# Side-chain swaps in a minibinder against OLC1v1035308C1

The target was OLC1v1035308C1 from Oldenlandia corymbosa var. corymbosa.

Target sequence: MLLKLSLVAIFFSLMAANRLQNASGDQALIDRVCARMPDPTACQMCIKEDPEHENEDEPGLGRASMVCCIGRILTINRDIYNMANSSRDGSIRDICTKCTVHFDDSLKNLRDALVFWGYDLFQNATDSVGIAHSYFLQCANIIVGLPSPNPYIEALDTLEILLVNSEAMLSLL

Starting binder sequence: MKYYAYNLHGELVLVRDGIIYLLVPFDEDALAEEIFRAIAKEKGLDVDDDLDDKVIQIEIDEETFNEAYNKMRKRGFR

Computed backbone of the complex, before any changes:
């Protein structure tokens, strides 16, 4: 009787510790990974946008960072594309059209990064995010030619931070 | 609240308010391509060409988003 009660108490303690560890581990994992990023706050934001963030391991957080970048590019690129099609200014149309081409190349490289990630080829995924960042910069360097106020500056600054974070996160896998 | 379905270079992407909820390559599950093409057809879009080199955005309603999302989630995709 005393031995059986002791085993039940140990079992409940292990179950309680496991539940507390799992809850603390999920947020503790995100906190630990994001603390190592160039921008920990932006890292937390991207990870928590992933619907599965509470179930992710370290590689899964890396995936969430890339998916976050893709979502931001899709949003910005939609807005730039609409500006190209609605503007009567040939210079604005030219800038926006060139920028959408660069963002398409950025998206292709982020897709390649996800493919490499799926094969556990984390260095190749890291390199592909770096290439995606370089194509993003080609847009960022020409979009500054838009007249003031430039509606894209804040979104582009945020997107660069997310790309840098994602590359850093993948590099630590 | 705004909902989108994308073809992203031969991938189904479902977006709500700028957040990706699903990303499925067509070559991992042909149902993803079938879903995107059905959405495009309902909206009157002609997308019968090669989708591998294209980004196509379609604004959709919540019911369409949820149906597509649930179909792919039941098959184990995210």
């Amino acid at each position: 009787m005393l031995l059986k009660l002791s085993l039940v108490a140990i079992f409940f303690s292990l179950m309680a510790a496991n539940r507390l560890q799992n809850a603390s581990g999920d947020q503790a994992l995100i906190d630990r990974v994001c603390a190592r990023m160039p921008d920990p706050t932006a890292c937390q934001m991207c990870i928590k946008e992933d619907p599965e963030h509470e179930n992710e391991d370290e590689p899964g957080l890396g995936r969430a960072s890339m998916v976050c970048c893709i979502g931001r590019i899709l949003t910005i690129n939609r807005d730039i594309y609409n500006m190209a099609n609605s503007s009567r200014d040939g210079s604005i149309r030219d800038i926006c059209t060139k920028c959408t081409v660069h963002f398409d190349d950025s998206l292709k490289n982020l897709r390649d990064a996800l493919v490499f990630w799926g094969y556990d080829l984390f260095q190749n995924a890291t390199d592909s995010v770096g290439i995606a960042h370089s194509y993003f910069l080609q847009c960022a360097n020409i979009i500054v030619g838009l007249p003031s106020p430039n509606p894209y500056i804040e979104a582009l600054d945020t997107l660069e931070i997310l790309l840098v974070n994602s590359e850093a996160m993948l590099s630590l896998l | 609240m705004k909902y989108y379905a994308y073809n992203l270079h031969g991938e189904l992407v479902l977006v709500r308010d700028g957040i990706i909820y699903l990303l499925v390559p067509f070559d991992e599950d042909a149902l993803a391509e079938e879903i995107f093409r059905a959405i495009a057809k309902e909206k009157g879009l002609d997308v019968d060409d090669d989708l591998d080199d294209k980004v196509i955005q379609i604004e959709i309603d919540e019911e369409t988003f949820n149906e597509a999302y649930n179909k792919m989630r039941k098959r184990g995709f995210r």

All structures and binding changes described here were predicted by computation, and none was observed in an experiment.

## I19Y

The first swap put tyrosine in place of I19, on the binder's third strand, where isoleucine rested against target E49. The variant's predicted affinity sank far below that of the starting design, which remained the running best.

The variant could not be placed reliably on the target, so its contacts were unknown. One possibility was that a large, polar-tipped ring did not fit where a compact, branched side chain had sat.

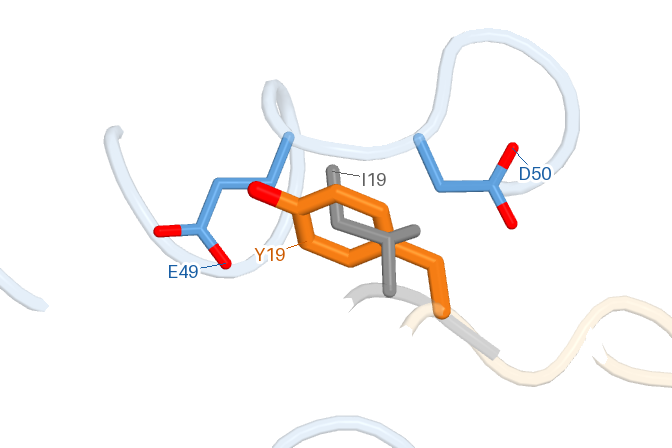
Binder swap I19Y near target E49 and D50, with the old side chain in gray, the new one in orange and target residues in blue. Only one of the repeated predictions is pictured each time, with dashes for its possible hydrogen bonds; the text counts only contacts that most of the models share.

## H9Q

Binder H9, in the loop after the first strand, hydrogen-bonded to target D104, lay against L107, K108 and R111, and made a backbone hydrogen bond with R111. Upon H9Q, the complex was predicted to form less readily, and histidine stayed.

No dependable binding geometry emerged. Glutamine can still make hydrogen bonds, so the missing ingredient may have been a flat ring to lay against the target helix.

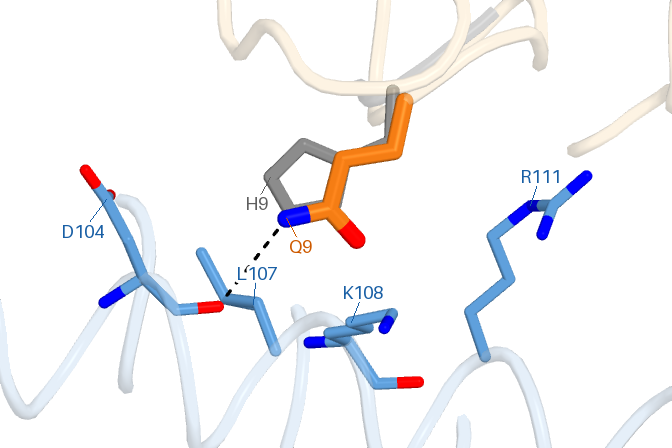
Binder swap H9Q with target D104, L107, K108 and R111.

## L8Q

Next came glutamine at binder L8, a first-strand residue in contact with target L107. Relative to the running best, the computed affinity was sharply lowered, and the swap was dropped.

The binder's position on the target was again uncertain. A leucine pair makes a water-excluding contact, and an amide in that setting would probably give up its hydrogen bonds to water with little in return.

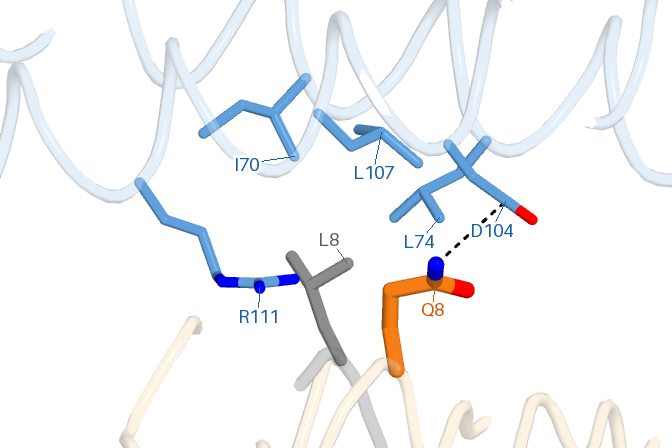
Binder swap L8Q with target I70, L74, D104, L107 and R111.

## I19K

This variant returned to binder I19, the neighbor of target E49, with lysine. For predicted binding, I19K was very harmful, leaving the starting design in the lead.

Lysine could in principle pair with the glutamate, but there was no trustworthy complex in which to check. Taken with I19Y, the result suggested that isoleucine's compact, nonpolar shape, which also suits a strand, mattered more than a complementary charge.

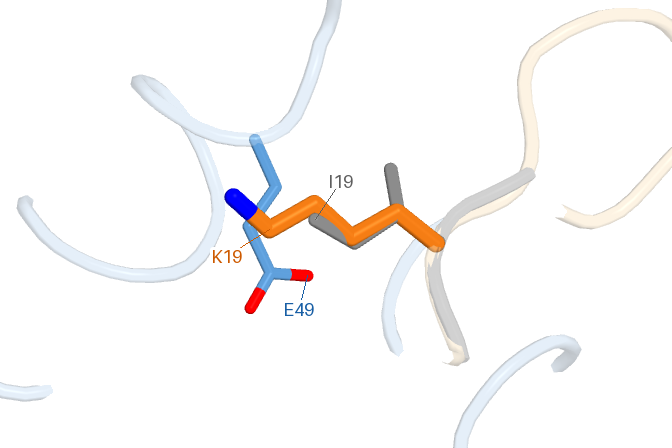
Binder swap I19K near target E49, with the variant overlaid on the earlier design's pose.

## E11A

Binder E11, on the second strand, leaned on target R111 without forming a salt bridge. Trimming it to alanine gave a large predicted improvement, and E11A became the running best.

A11 only grazed R111, but contacts appeared elsewhere. Binder L8 reached target I70, H9 hydrogen-bonded to the backbone of target D104, and L23 gained a backbone hydrogen bond with target R63, while I19 slipped away from target E49. The glutamate may have been a charge partly hidden from water without a proper partner, whose removal let the sheet settle differently.

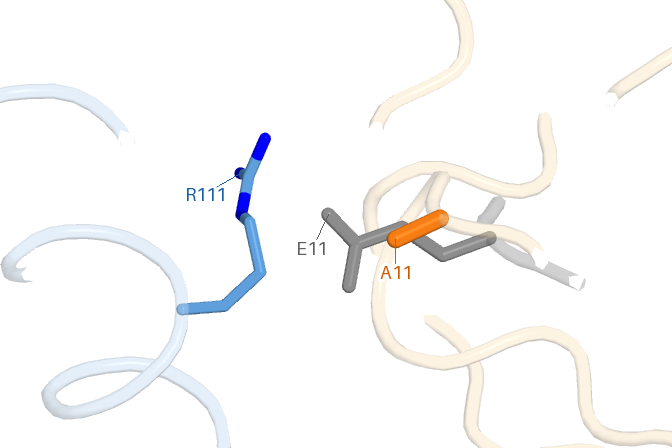
Binder swap E11A beside target R111.

## Y6F

In the running best, Y6 on the binder's first strand sat against target L74 and hydrogen-bonded to target R78. Removing its hydroxyl with Y6F was predicted to leave a poorer binder, so tyrosine was kept.

F6 held on to L74 but lost the hydrogen bond. With the ring unchanged, that polar link to the arginine was the likeliest source of the difference.

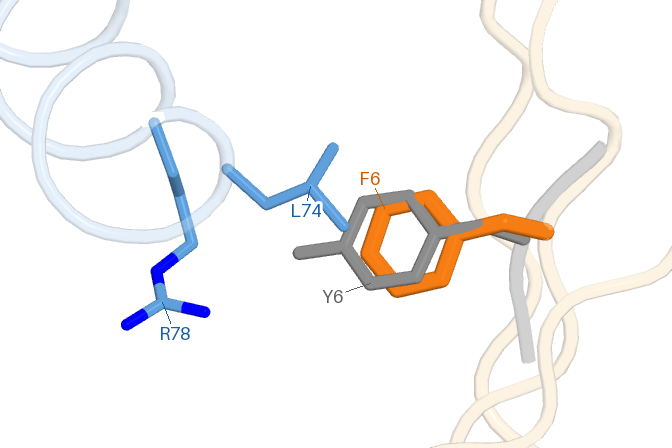
Binder swap Y6F with target L74 and R78.

## R78K

The binder's own R78, at its C-terminus, formed a salt bridge with target E56. It also lay against target R63, despite their like charges, and made a backbone hydrogen bond with it. With lysine here, the modelled affinity fell below the running best, and the swap was set aside.

K78 kept the salt bridge and the backbone bond but no longer rested on R63. Positive charge alone did not appear sufficient. Arginine's broad, flat end may have supplied packing that a slender lysine could not.

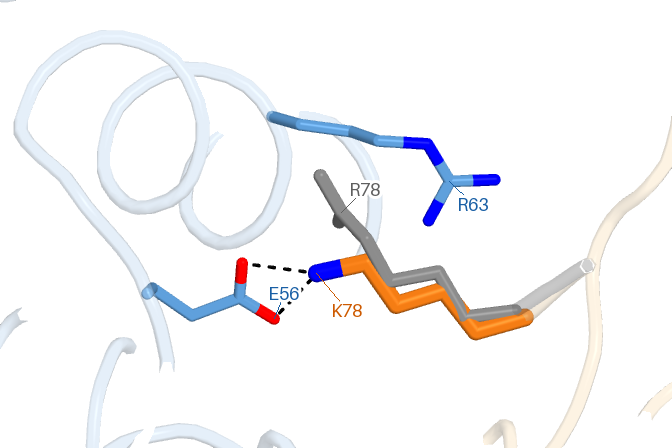
Binder swap R78K with target E56 and R63, with the old binder overlaid on the new pose.

## I20V

Binder I20, on the third strand, pressed against V67, I70 and G71 of a target helix. Upon shortening it to valine, the complex was expected to form more readily, and I20V joined E11A in the running best.

V20 touched only V67. Binder A11 now met target R111, I19 regained target E49, and Y21 shifted from target P51 to D50. Binder H9 lost its contact with target L107 and its bond to the D104 backbone. This mixed exchange did not clearly explain the gain, though the smaller branched residue may have eased a tight fit.

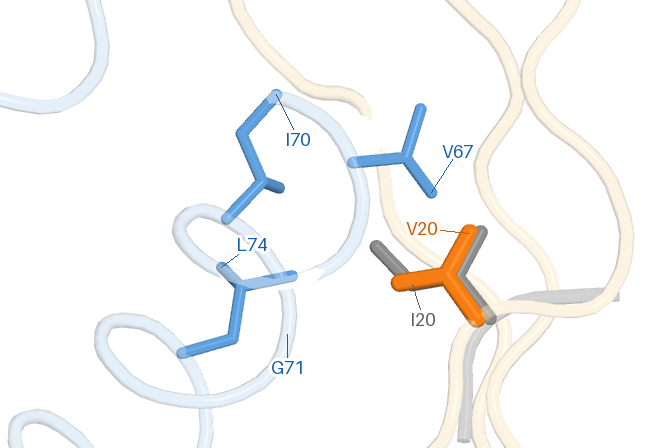
Binder swap I20V with target V67, I70, G71 and L74.

## H9Y

At this stage binder H9 hydrogen-bonded to target D104, touched K108 and kept its backbone bond with R111. The next swap made it tyrosine. Relative to the running best, the predicted affinity was raised, and H9Y was carried forward with E11A and I20V.

Y9 lay across L107, K108 and R111, hydrogen-bonded to the backbone of D104 and preserved the backbone link with R111. Its larger ring probably covered the leucine and the nonpolar stems of the basic residues more fully. That fitted the setback with glutamine, which has no ring.

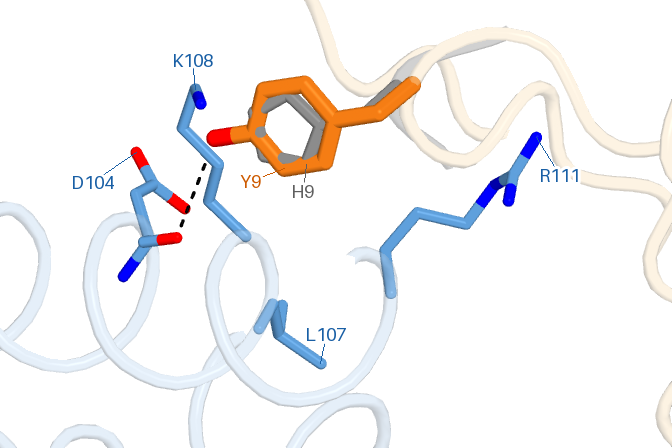
Binder swap H9Y with target D104, L107, K108 and R111.

## Y21W

Binder Y21, on the third strand, rested on target D50 and was exchanged for tryptophan. For predicted binding, Y21W was inconsequential, and the running best stood.

W21 found no lasting partner on the target, and binder R78 stopped packing against target E56. The level outcome suggested that the D50 contact contributed little.

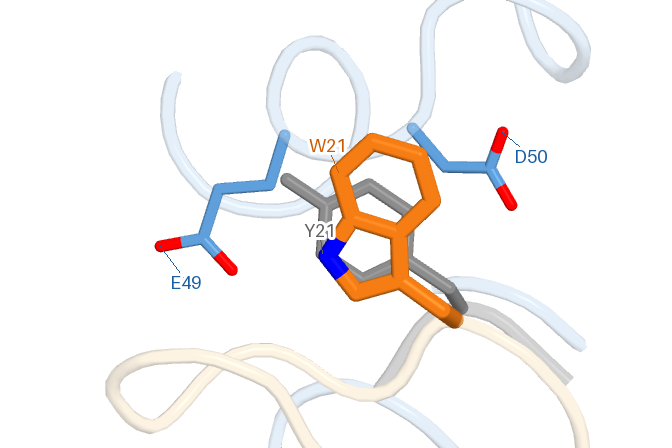
Binder swap Y21W near target E49 and D50.

## I19F

Binder I19, back in contact with target E49, was changed to phenylalanine. The calculation pointed to an impairment, and isoleucine was retained.

F19 still touched E49, while binder Y21 lost target D50. That loss seemed too minor to explain the result, given Y21W. Tyrosine, lysine and phenylalanine had each fared worse than isoleucine, consistent with a need for a compact side chain branched near the backbone.

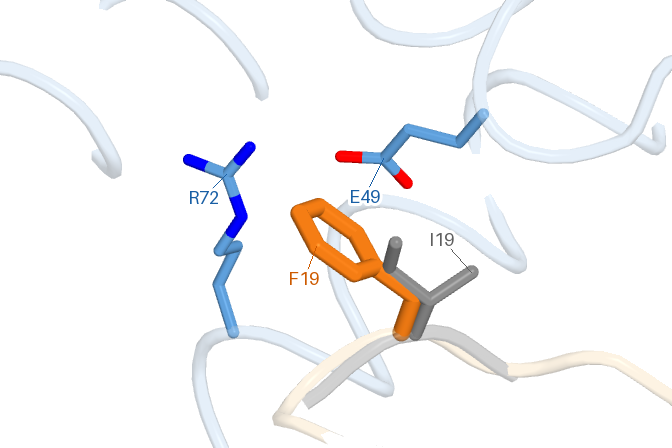
Binder swap I19F with target E49 and R72.

## Y6M

Methionine was tried at binder Y6, which still lay against target L74 and hydrogen-bonded to target R78. Against the running best, Y6M was predicted to leave a much poorer binder, and it was discarded.

M6 kept the L74 contact without the hydrogen bond, and the losses spread. Binder L8 gave up a backbone hydrogen bond with target R111, A11 parted from the same arginine, and Q57 left target R78. Alongside the milder drop with Y6F, this suggested that the hydroxyl supplied a useful bond while the rigid ring helped hold the sheet in position.

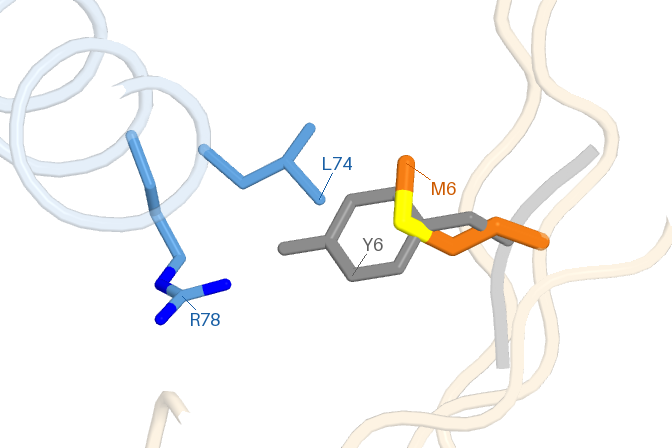
Binder swap Y6M with target L74 and R78.

## Y21F

This swap removed the hydroxyl from binder Y21, which lay against target D50. The variant's computed affinity stayed about level with the running best, so it was not adopted.

F21 maintained the D50 contact. With tryptophan also tolerated, the position seemed indifferent to which of these aromatic residues it held.

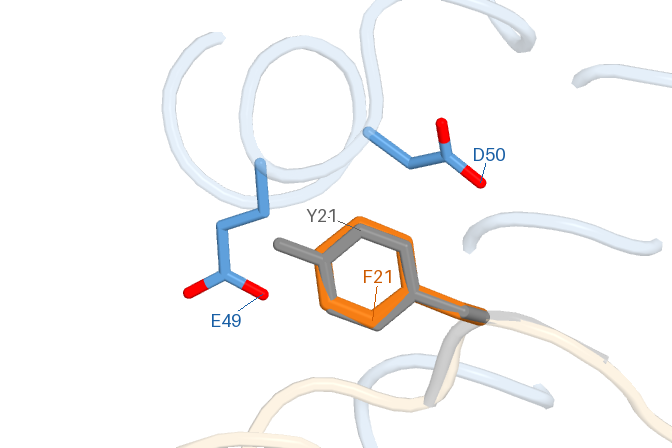
Binder swap Y21F near target E49 and D50.

## Y69Q

Y69, on the binder's second helix, only brushed target E52. Upon Y69Q, the complex was predicted to form about as readily, and the running best was unchanged.

Q69 made no persistent contact with the target. Binder R73 gained a salt bridge with target D50, but to no evident benefit, perhaps because exposed charges are already well satisfied by water.

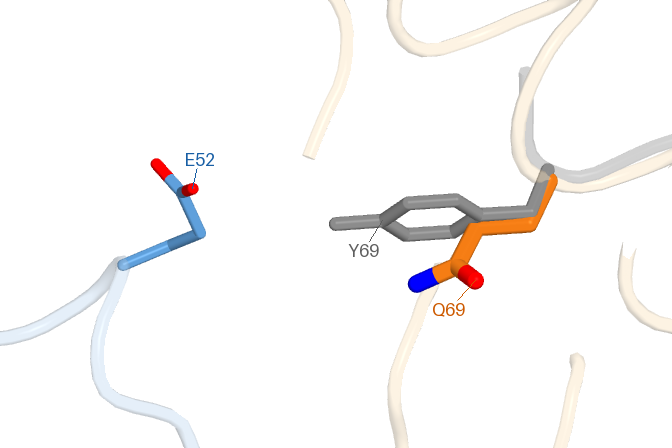
Binder swap Y69Q near target E52.

## R78Y

Binder R78 packed against target E56 and R63, with a salt bridge to the former and a backbone hydrogen bond to the like-charged latter. This time it became tyrosine. The expected affinity was neither appreciably raised nor lowered, and arginine stayed.

Y78 lay against target H53, E56 and R63, replaced the salt bridge with a hydrogen bond to E56 and kept the backbone bond. Binder Y21 lost target D50. Since lysine had kept the charge and fared worse, a flat group able to pack on R63 and bond to E56 seemed more important than charge itself.

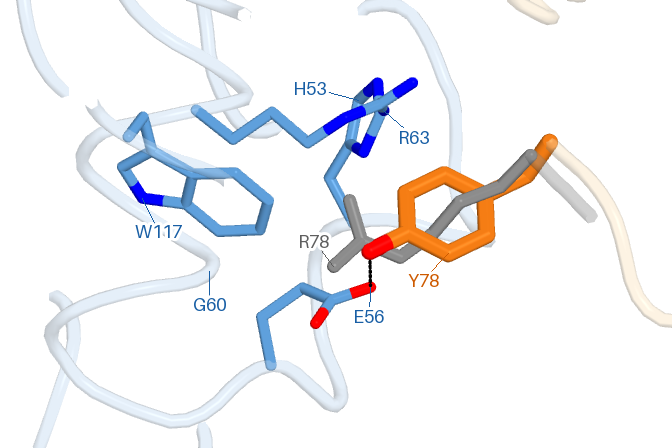
Binder swap R78Y with target H53, E56, G60, R63 and W117.

## A11F

Binder A11, resting against target R111, was enlarged to phenylalanine. For modelled binding, A11F made little difference, and alanine was kept.

F11 reached target L114 and V115 as well as R111. However, binder L8 and G10 lost their backbone hydrogen bonds with R111, and Y21 lost target D50, so the added packing may have been offset. That a bulky ring was tolerated suggested that the earlier gain from E11A came from removing the acid more than from making room.

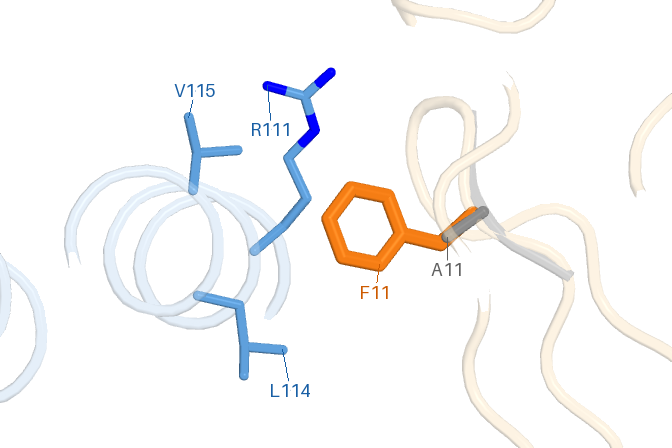
Binder swap A11F with target R111, L114 and V115.

## The resulting design

The best design overall carried E11A, I20V and H9Y. It was predicted to bind far better than the starting design, with a confidently modelled interface.

Final binder sequence: MKYYAYNLYGALVLVRDGIVYLLVPFDEDALAEEIFRAIAKEKGLDVDDDLDDKVIQIEIDEETFNEAYNKMRKRGFR

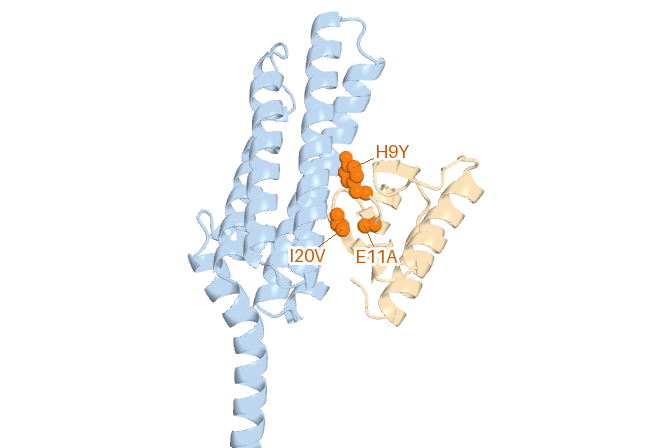
The whole final complex, with the target in pale blue, the binder in pale orange and the side chains that differ from the start as orange spheres.

## What this target wants from a binder

The predictions favored a sheet and loop laid against the target's helices, with binder positions 6, 8 and 9 carrying much of the interface. Position 6 did best with tyrosine, its ring on target L74 and its hydroxyl available to target R78. Position 8 favored nonpolar leucine against target I70 and L107. Position 9 preferred a ring, especially tyrosine, spanning target L107, K108 and R111 and bonding to D104.

Around that core, the predictions favored an uncharged, nonpolar residue at binder position 11 beside target R111, isoleucine at 19 beside target E49, and valine at 20 against target V67. Binder position 78 accepted arginine or tyrosine, both flat and able to engage target E56 and R63. Positions 21 and 69 were indifferent to the swaps tried.

The choices to avoid, by these predictions, were glutamine at binder positions 8 or 9, glutamate at 11, aromatic rings or lysine at 19, lysine at 78, and loss of the hydroxyl or ring at 6. Placing an opposite charge near a target residue was no guarantee of better predicted binding, and shape and packing appeared to be the more dependable guides.